# Designing a minibinder for a thiamine pyrophosphate-binding domain

An arginine on one of the target's helices offers a binder both a positive charge and a long flank to lie against. The target is a thiamine pyrophosphate enzyme TPP-binding domain-containing protein from Hyphomicrobiales, and the binder has 69 residues. All structures and binding outcomes here are computed estimates, and none has been measured.

Target sequence: MINRREALQFLSRRVTDQIVVATYSSATDWLDIIDRPLNYFSSGAMGLASSHGLGLALARPERRVIVLDGDGSLLMNLGTLVTIAQVAPRNLTHLVFQNGTYEANGGHPIPNQGVDFEAHARAAGMRDTFTVSTLKDFEARSETILAADHLVFGCIKIEQGPLGPRSYKEMYRHERRMALREALAH

Starting binder: SEEERQREVFESVLRAIENGKFTSKEFAKAFDVLDEEQFDALIEAANAKMPDTFNSGRLAKLFADYFSN

The two are predicted to dock like this:
Amino acid sequence: MINRREALQFLSRRVTDQIVVATYSSATDWLDIIDRPLNYFSSGAMGLASSHGLGLALARPERRVIVLDGDGSLLMNLGTLVTIAQVAPRNLTHLVFQNGTYEANGGHPIPNQGVDFEAHARAAGMRDTFTVSTLKDFEARSETILAADHLVFGCIKIEQGPLGPRSYKEMYRHERRMALREALAH
Amino acid sequence: SEEERQREVFESVLRAIENGKFTSKEFAKAFDVLDEEQFDALIEAANAKMPDTFNSGRLAKLFADYFSN
Repeated sequence: MINRREALQFLSRRVTDQIVVATYSSATDWLDIIDRPLNYFSSGAMGLASSHGLGLALARPERRVIVLDGDGSLLMNLGTLVTIAQVAPRNLTHLVFQNGTYEANGGHPIPNQGVDFEAHARAAGMRDTFTVSTLKDFEARSETILAADHLVFGCIKIEQGPLGPRSYKEMYRHERRMALREALAH
Repeated sequence: SEEERQREVFESVLRAIENGKFTSKEFAKAFDVLDEEQFDALIEAANAKMPDTFNSGRLAKLFADYFSN
């Protein structure tokens, strides 16, 4: 199993002009590691992180968009996989970090440990999919994650992190969207 | 105040949604001004009111319109 913060630290040293969409615990970790204008933080409500990512990928085809999704968040809207696969944007990487616990449900051990998100993505029509459970294998996928020329879906099997989320009020303020839009304008 | 402007925008866009209208104009009006909690509440309302036409593809298109030049 992968330590999520270590995986995100590895990515943070390699991002350049990619847009990163992050939700919930991945958002908190990513912001702690790297604060940059090309970040968008989704609350994860209604499973919308990948819809944000898809929209950004469509608007800015010259940039790669990386979605750092949660397993609980994706389960709220599995239908997004069908939509994304049908659109097949060349510049989207959709990563789901799977720890198999309901953080919002008091930490009960749970059914989403058994969910095969890669299988769901393939059934939806995605072609380049992977599942990794070691940091070494995650690192070996970095060129695909950061610089592929096609739609990529990855399931990242992570260790259960510390309970008690840090939530920054500023992650969700409208000023971040304005900063992102300004950064995209050149 | 910023809070009063946010409330006014929220209520204006919510009224449009209740009348079956949520286009790129309503989206941009809300997304420019509202913090994520209020914005998510509007998306939830649109999804509930327009279940046949409001979906993840429609939502992605609205985001795309917002971030296009």

That arginine, Arg177, lies in a basic stretch with Arg173 and Arg181, facing acidic binder residues. Nearby, the target helix running through Leu48, Gly55 and Leu56 meets the binder's fourth helix. Each variant is made from the running best and compared with it.

## Ala64→Ser

In helix 4, the binder's Ala64 rests on the target's Gly55. Does Ala64→Ser strengthen, weaken or preserve binding?

Prediction: It preserves binding, by this estimate. Serine keeps the Gly55 contact, probably because it is small enough for the same space. The starting design remains the running best.

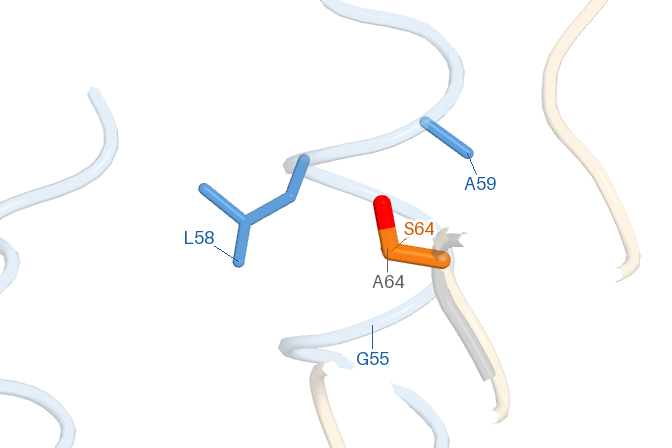
Ala64→Ser beside Gly55, Leu58 and Ala59, with the old side chain gray, the new one orange and target residues blue. Each close-up shows one of several predicted models, with close polar atoms joined by dashes; the text counts only contacts that most of the models share.

## Val33→Glu, Glu36→Gly and Leu59→Val

The binder's Val33 makes a backbone hydrogen bond to the target's His174. Glu36, in helix 3, bonds to target Tyr40 and Tyr172 and forms a salt bridge with Arg177, while Leu59 lies against target Leu48 and Ser51. How would you characterise the outcome of these replacements?

Prediction: Improved binding. Glu33 only grazes His174, Gly36 keeps just the backbone bond to Tyr172, and Val59 retains both partners. The binder's Asn47 also settles onto target Met46. Smaller side chains may permit a closer fit, though no single replacement can take the credit. All three are carried forward.

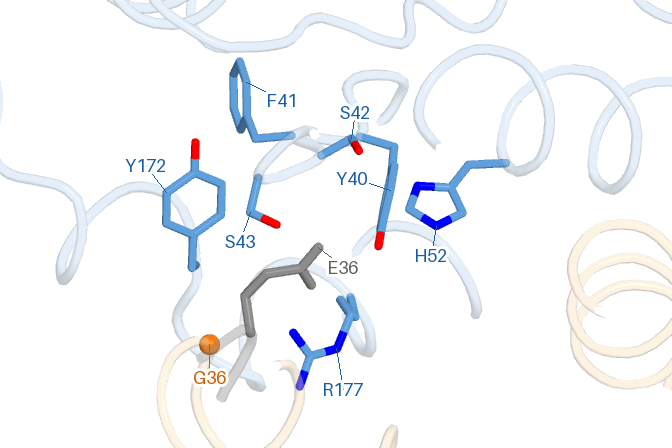
Glu36→Gly near the target's Tyr40, Tyr172 and Arg177.

## Glu2→Thr, Ala30→Glu and Phe67→Leu

The binder's Glu2 sits near the like-charged target Glu175, and Ala30 brushes Arg177. Phe67, in helix 4, nestles against target Leu56, Leu180, Arg181 and Leu184, with a backbone bond to Arg60. If we make these replacements, do we lose affinity?

Prediction: Yes, affinity falls sharply. The binder cannot be placed reliably, so its new contacts are unknown. Losing the ring from a leucine-rich pocket is a plausible cause, but the other replacements may contribute.

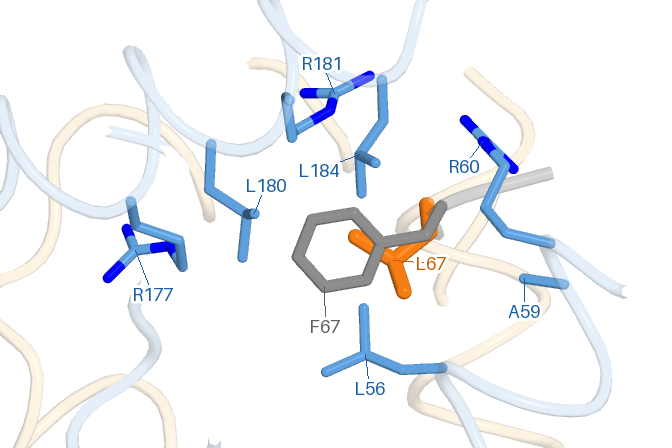
Phe67→Leu with the target's Leu56, Leu180, Arg181 and Leu184.

## Ser68→Leu

In the binder's tail, Ser68 lightly touches the target's Ala59 and Arg60. Does Ser68→Leu disrupt association?

Prediction: Yes, association is disrupted. Leucine packs against Ala59, so the contacts offer no clear explanation for the loss. The running best keeps serine.

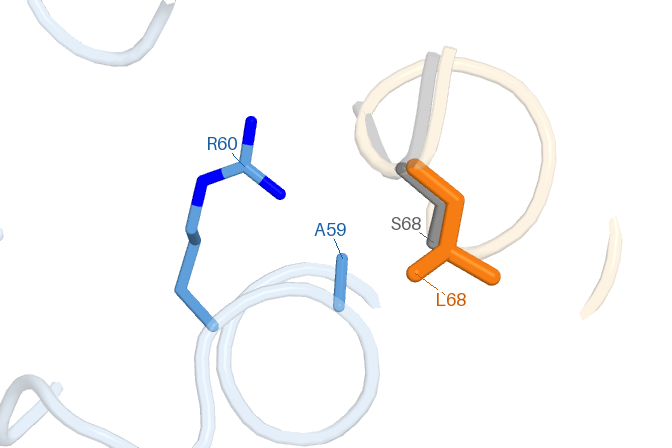
Ser68→Leu beside the target's Ala59 and Arg60.

## Arg58→Phe

The binder's Arg58, in helix 4, has no lasting contact with the target. What is the best estimate of how Arg58→Phe affects binding?

Prediction: It strengthens binding. Phenylalanine makes no consistent contact either, so the interface does not explain the gain. It might steady the binder's fold or help by removing positive charge opposite a basic site. Phe58 joins the running best.

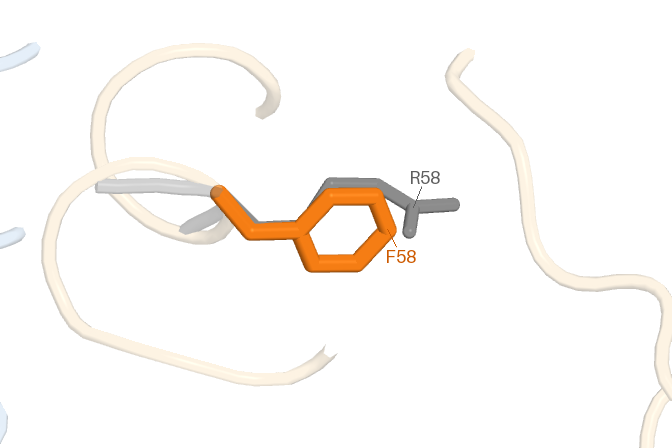
Arg58→Phe, with no target residue close enough to be drawn.

## Phe63→Tyr, Phe67→Val and Ser68→Thr

The binder's Phe63 lies against the target's Tyr40, His52 and Gly55. Phe67 fills the leucine pocket, and Ser68 skims target Ala59 and Arg60. What binding outcome follows from these replacements?

Prediction: Severely impaired binding. Tyr63 hydrogen-bonds to Tyr40 and His52, and Thr68 leans on Ala59. Val67 meets only Ala59 and Arg60, leaving the pocket empty, which seems the likeliest cause. None is kept.

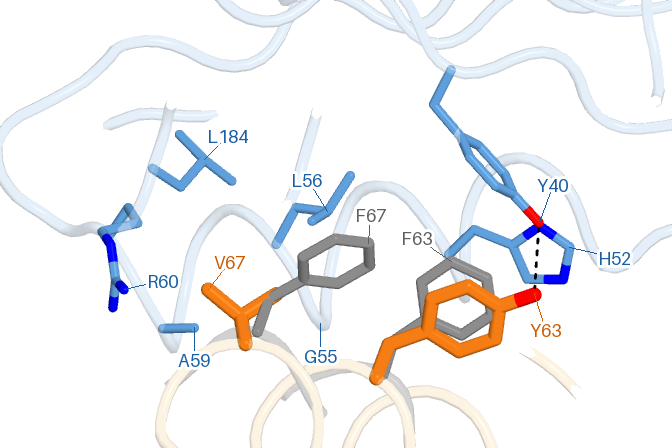
Phe67→Val and Phe63→Tyr among the target's Tyr40, His52, Leu56 and Arg60.

## Ile43→Asn, Asn47→Ile and Ser56→His

In binder helix 3, Ile43 grazes the target's Met46 and Leu48, and Asn47 rests on Met46. Ser56, in helix 4, touches target Thr80. Do these replacements cost affinity?

Prediction: Yes, affinity falls. Asn43 and Ile47 both pack on Met46, while His56 hydrogen-bonds to target Ser51, Gly79 and Thr83. The added contacts do not account for the decline, although burying larger polar groups may cost more than their bonds repay.

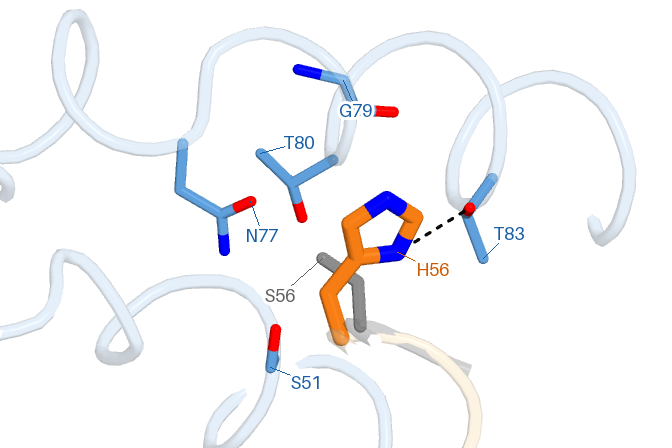
Ser56→His near the target's Ser51, Gly79, Thr80 and Thr83.

## Leu34→Trp, Asn47→Val and Ser56→Asn

The binder's loop residue Leu34 bonds through its backbone to the target's Arg177, Asn47 meets Met46, and Ser56 meets Thr80. Do these replacements disrupt association?

Prediction: Yes, association is badly disrupted. Trp34 and Val47 keep the old contacts, and Asn56 bonds to target Ser51 and Asn77. However, the binder's Asp32 and Asp35 lose their packing on Met178 and Arg173, respectively. The bulky tryptophan may unsettle that acidic stretch, but its role is not isolated.

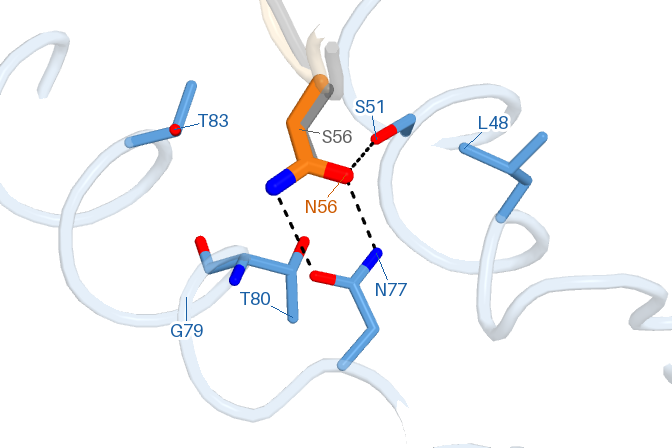
Ser56→Asn near the target's Ser51, Asn77, Thr80 and Thr83.

## Glu33→Asp, Asp35→Ala and Gly57→Val

The binder's Glu33 and Gly57 make glancing contact with target His174 and Thr83, respectively. Its loop residue Asp35 forms a salt bridge with Arg173 and hydrogen bonds with His174. Do these replacements strengthen, weaken or preserve binding?

Prediction: They weaken it, by this estimate. Asp33 stays peripheral and Val57 packs on Thr83, but Ala35 only brushes Tyr172 and Arg177. Losing the carboxylate that holds Arg173 and His174 probably outweighs the added packing.

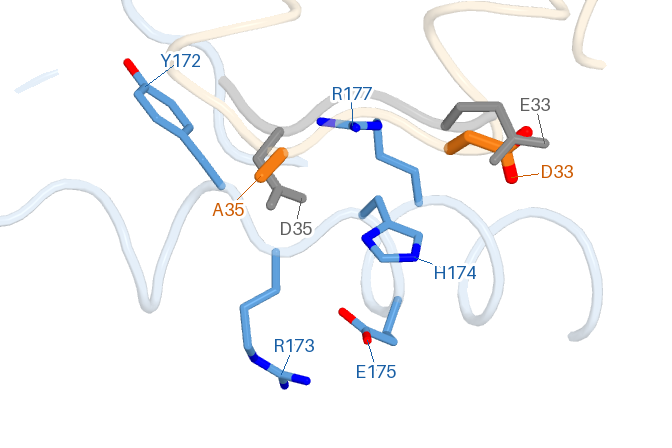
Asp35→Ala and Glu33→Asp along the target's Tyr172, Arg173, His174 and Arg177.

## Glu44→Leu

In binder helix 3, Glu44 only just reaches the target's Met46. How would you characterise the outcome of Glu44→Leu?

Prediction: Essentially unchanged binding. Leucine packs on Met46, a natural hydrophobic partner, but the contact may be too peripheral to matter. The running best keeps Glu44.

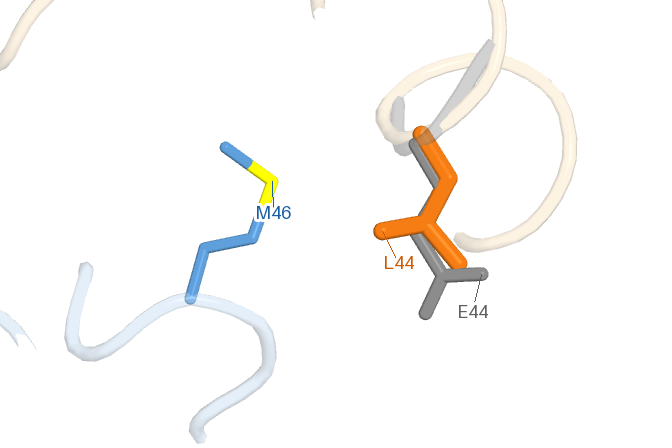
Glu44→Leu beside the target's Met46.

## Asp40→Gln, Phe67→Lys and Asn69→Glu

The binder's Asp40 hydrogen-bonds to target Ser43, Phe67 occupies the leucine pocket, and the terminal Asn69 brushes Arg60. If we make these replacements, do we lose affinity?

Prediction: Yes, affinity drops steeply. Gln40 keeps its bond and adds packing on Tyr172, but Lys67 leaves the pocket, Glu69 finds no stable partner, and the binder shifts. A positive charge is probably a poor match for a hydrophobic pocket bordered by arginines.

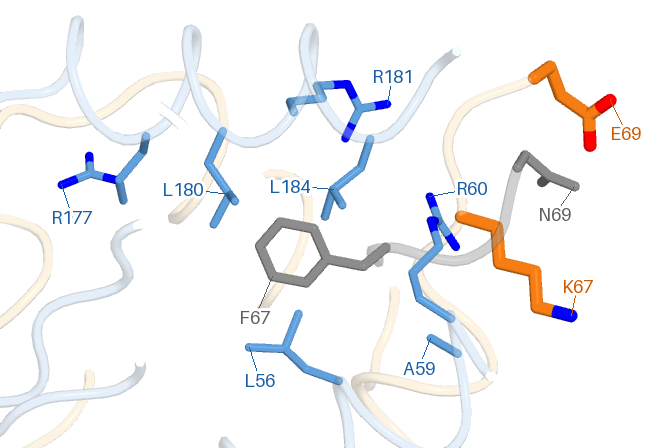
Phe67→Lys and Asn69→Glu near the target's Leu56, Arg60, Leu180 and Arg181.

## Asp32→Glu, Ile43→Leu and Phe67→Tyr

In binder helix 2, Asp32 lies on target Met178 and forms a salt bridge with Arg181. Ile43 skims Met46 and Leu48, and Phe67 sits in its pocket. Do these replacements disrupt association?

Prediction: No, association is about the same. Glu32 keeps the salt bridge, Leu43 packs on Met46, and Tyr67 fills the pocket while bonding to the Arg177 backbone. Each preserves its predecessor's chemistry, which likely explains the tolerance. None is carried forward.

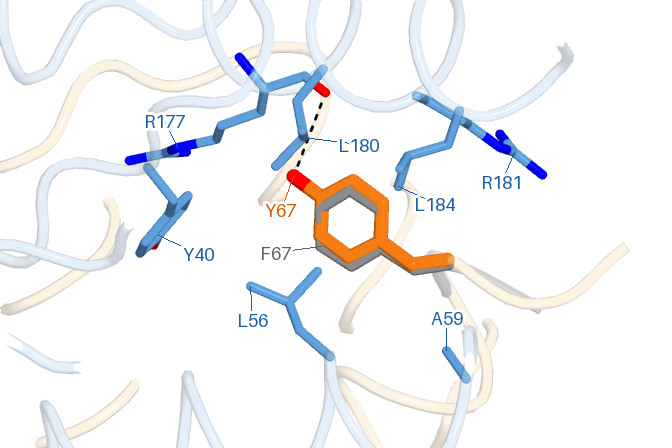
Phe67→Tyr amid the target's Leu56, Arg177, Leu180 and Leu184.

## Glu2→Ala

In binder helix 1, Glu2 lies close to another acid, the target's Glu175. What is the best estimate of how Glu2→Ala affects binding?

Prediction: It preserves binding. Alanine removes the like-charge pairing and makes no lasting contact, suggesting that the repulsion is minor. Glu2 stays.

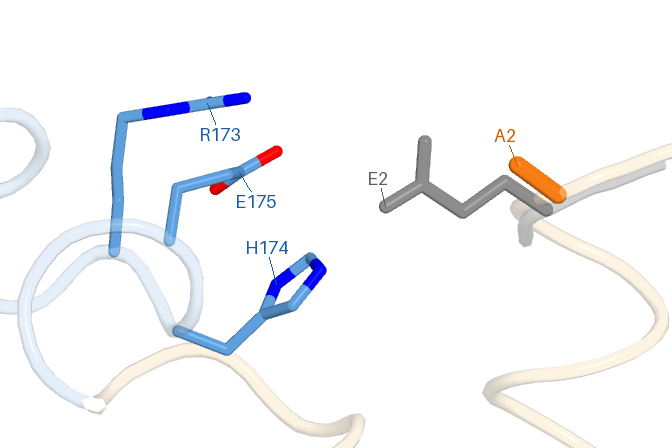
Glu2→Ala near the target's Arg173, His174 and Glu175.

## Asn47→Pro

The binder's Asn47 packs against the target's Met46 from helix 3. What binding outcome follows from Asn47→Pro?

Prediction: Greatly impaired binding. The Met46 contact disappears. Proline lacks the backbone NH that a helix uses for hydrogen bonding, so it probably also distorts this part of the binder.

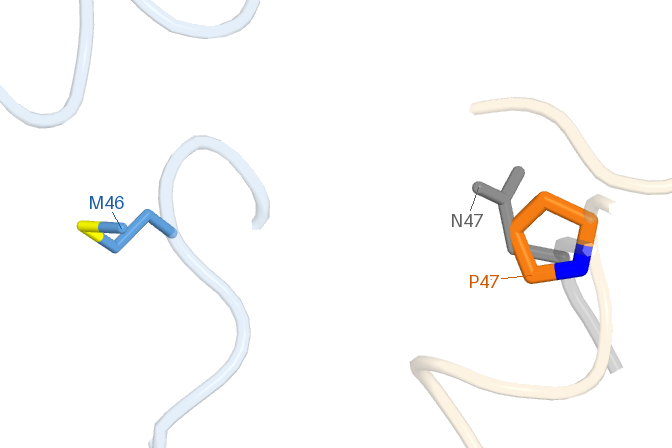
Asn47→Pro beside the target's Met46.

## Phe31→Tyr, Asp32→Leu and Asp35→Asn

The binder's Phe31 rests on target Tyr40 and Arg177, while Asp32 and Asp35 pair with Arg181 and Arg173, respectively. Do these replacements cost affinity?

Prediction: Yes, affinity falls a long way. Tyr31 retains its contacts, but Leu32 and Asn35 barely reach the target and both salt bridges vanish. Asparagine has nearly the shape of aspartate, suggesting that charge is what this basic stretch needs.

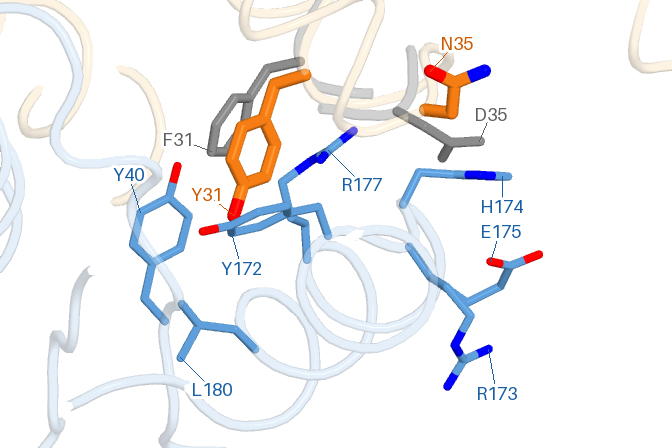
Phe31→Tyr and Asp35→Asn near the target's Tyr40, Arg173, His174 and Arg177.

## Phe67→Tyr

The binder's Phe67 lies among target Leu56, Leu180, Arg181 and Leu184. Does Phe67→Tyr on its own disrupt association?

Prediction: No, association is essentially unaffected. Tyrosine keeps the packing and adds a bond to the Arg177 backbone without evident benefit. The ring appears to be what counts, and Phe67 stays.

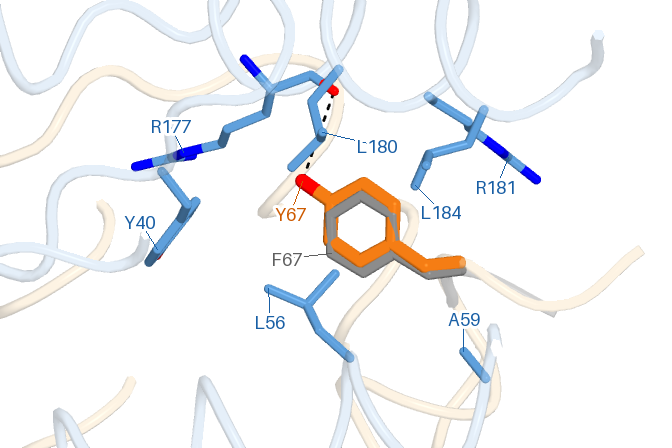
Phe67→Tyr with the target's Leu56, Arg177, Leu180, Arg181 and Leu184.

## Phe63→Tyr

The binder's Phe63 contacts target Tyr40, His52 and Gly55. Does Phe63→Tyr alone strengthen, weaken or preserve binding?

Prediction: It preserves binding, by this estimate. The packing survives, and new bonds to Tyr40 and His52 may merely repay the cost of burying a hydroxyl. This points to Phe67→Val or Ser68→Thr as the source of the earlier combined loss. Phe63 stays.

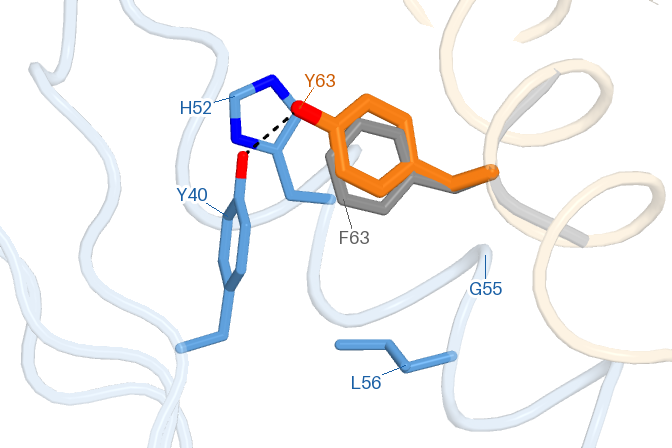
Phe63→Tyr beside the target's Tyr40, His52, Gly55 and Leu56.

## What the target asks of a binder

The best design overall carries Val33→Glu, Glu36→Gly, Arg58→Phe and Leu59→Val. It has a confidently modelled interface and is predicted to bind far better than the start.

Final binder: SEEERQREVFESVLRAIENGKFTSKEFAKAFDELDGEQFDALIEAANAKMPDTFNSGFVAKLFADYFSN

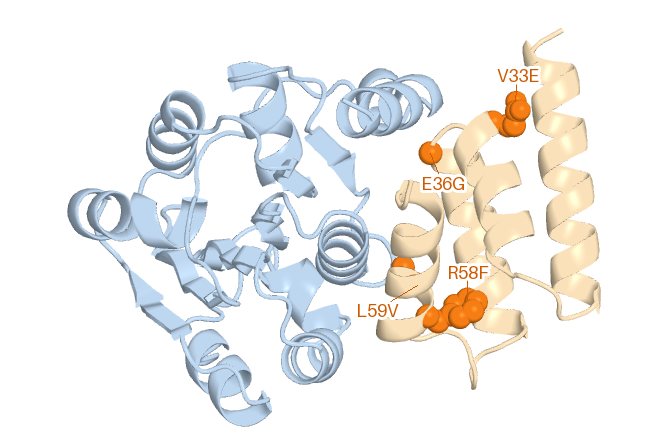
The final complex, with the target pale blue, the binder pale orange and side chains that differ from the start as orange spheres.

The predictions favor an aromatic ring at binder position 67, filling the pocket of target Leu56, Leu180 and Leu184, and accept either phenylalanine or tyrosine there and at 63. They favor acids at 32 and 35, facing Arg181 and Arg173, with Phe31 against Tyr40 and Arg177. Small residues suit positions 36, 56, 59 and 64, although most of that evidence comes from combined replacements. Phe58 appears to help indirectly.

The models argue against proline at 47, leucine at 68 and, from combined variants, neutralising the two acids or removing the ring at 67. Extra hydrogen bonds and peripheral packing bring no predicted gain by themselves, so the priority is to keep the pocket filled and the acids paired with the target's arginines.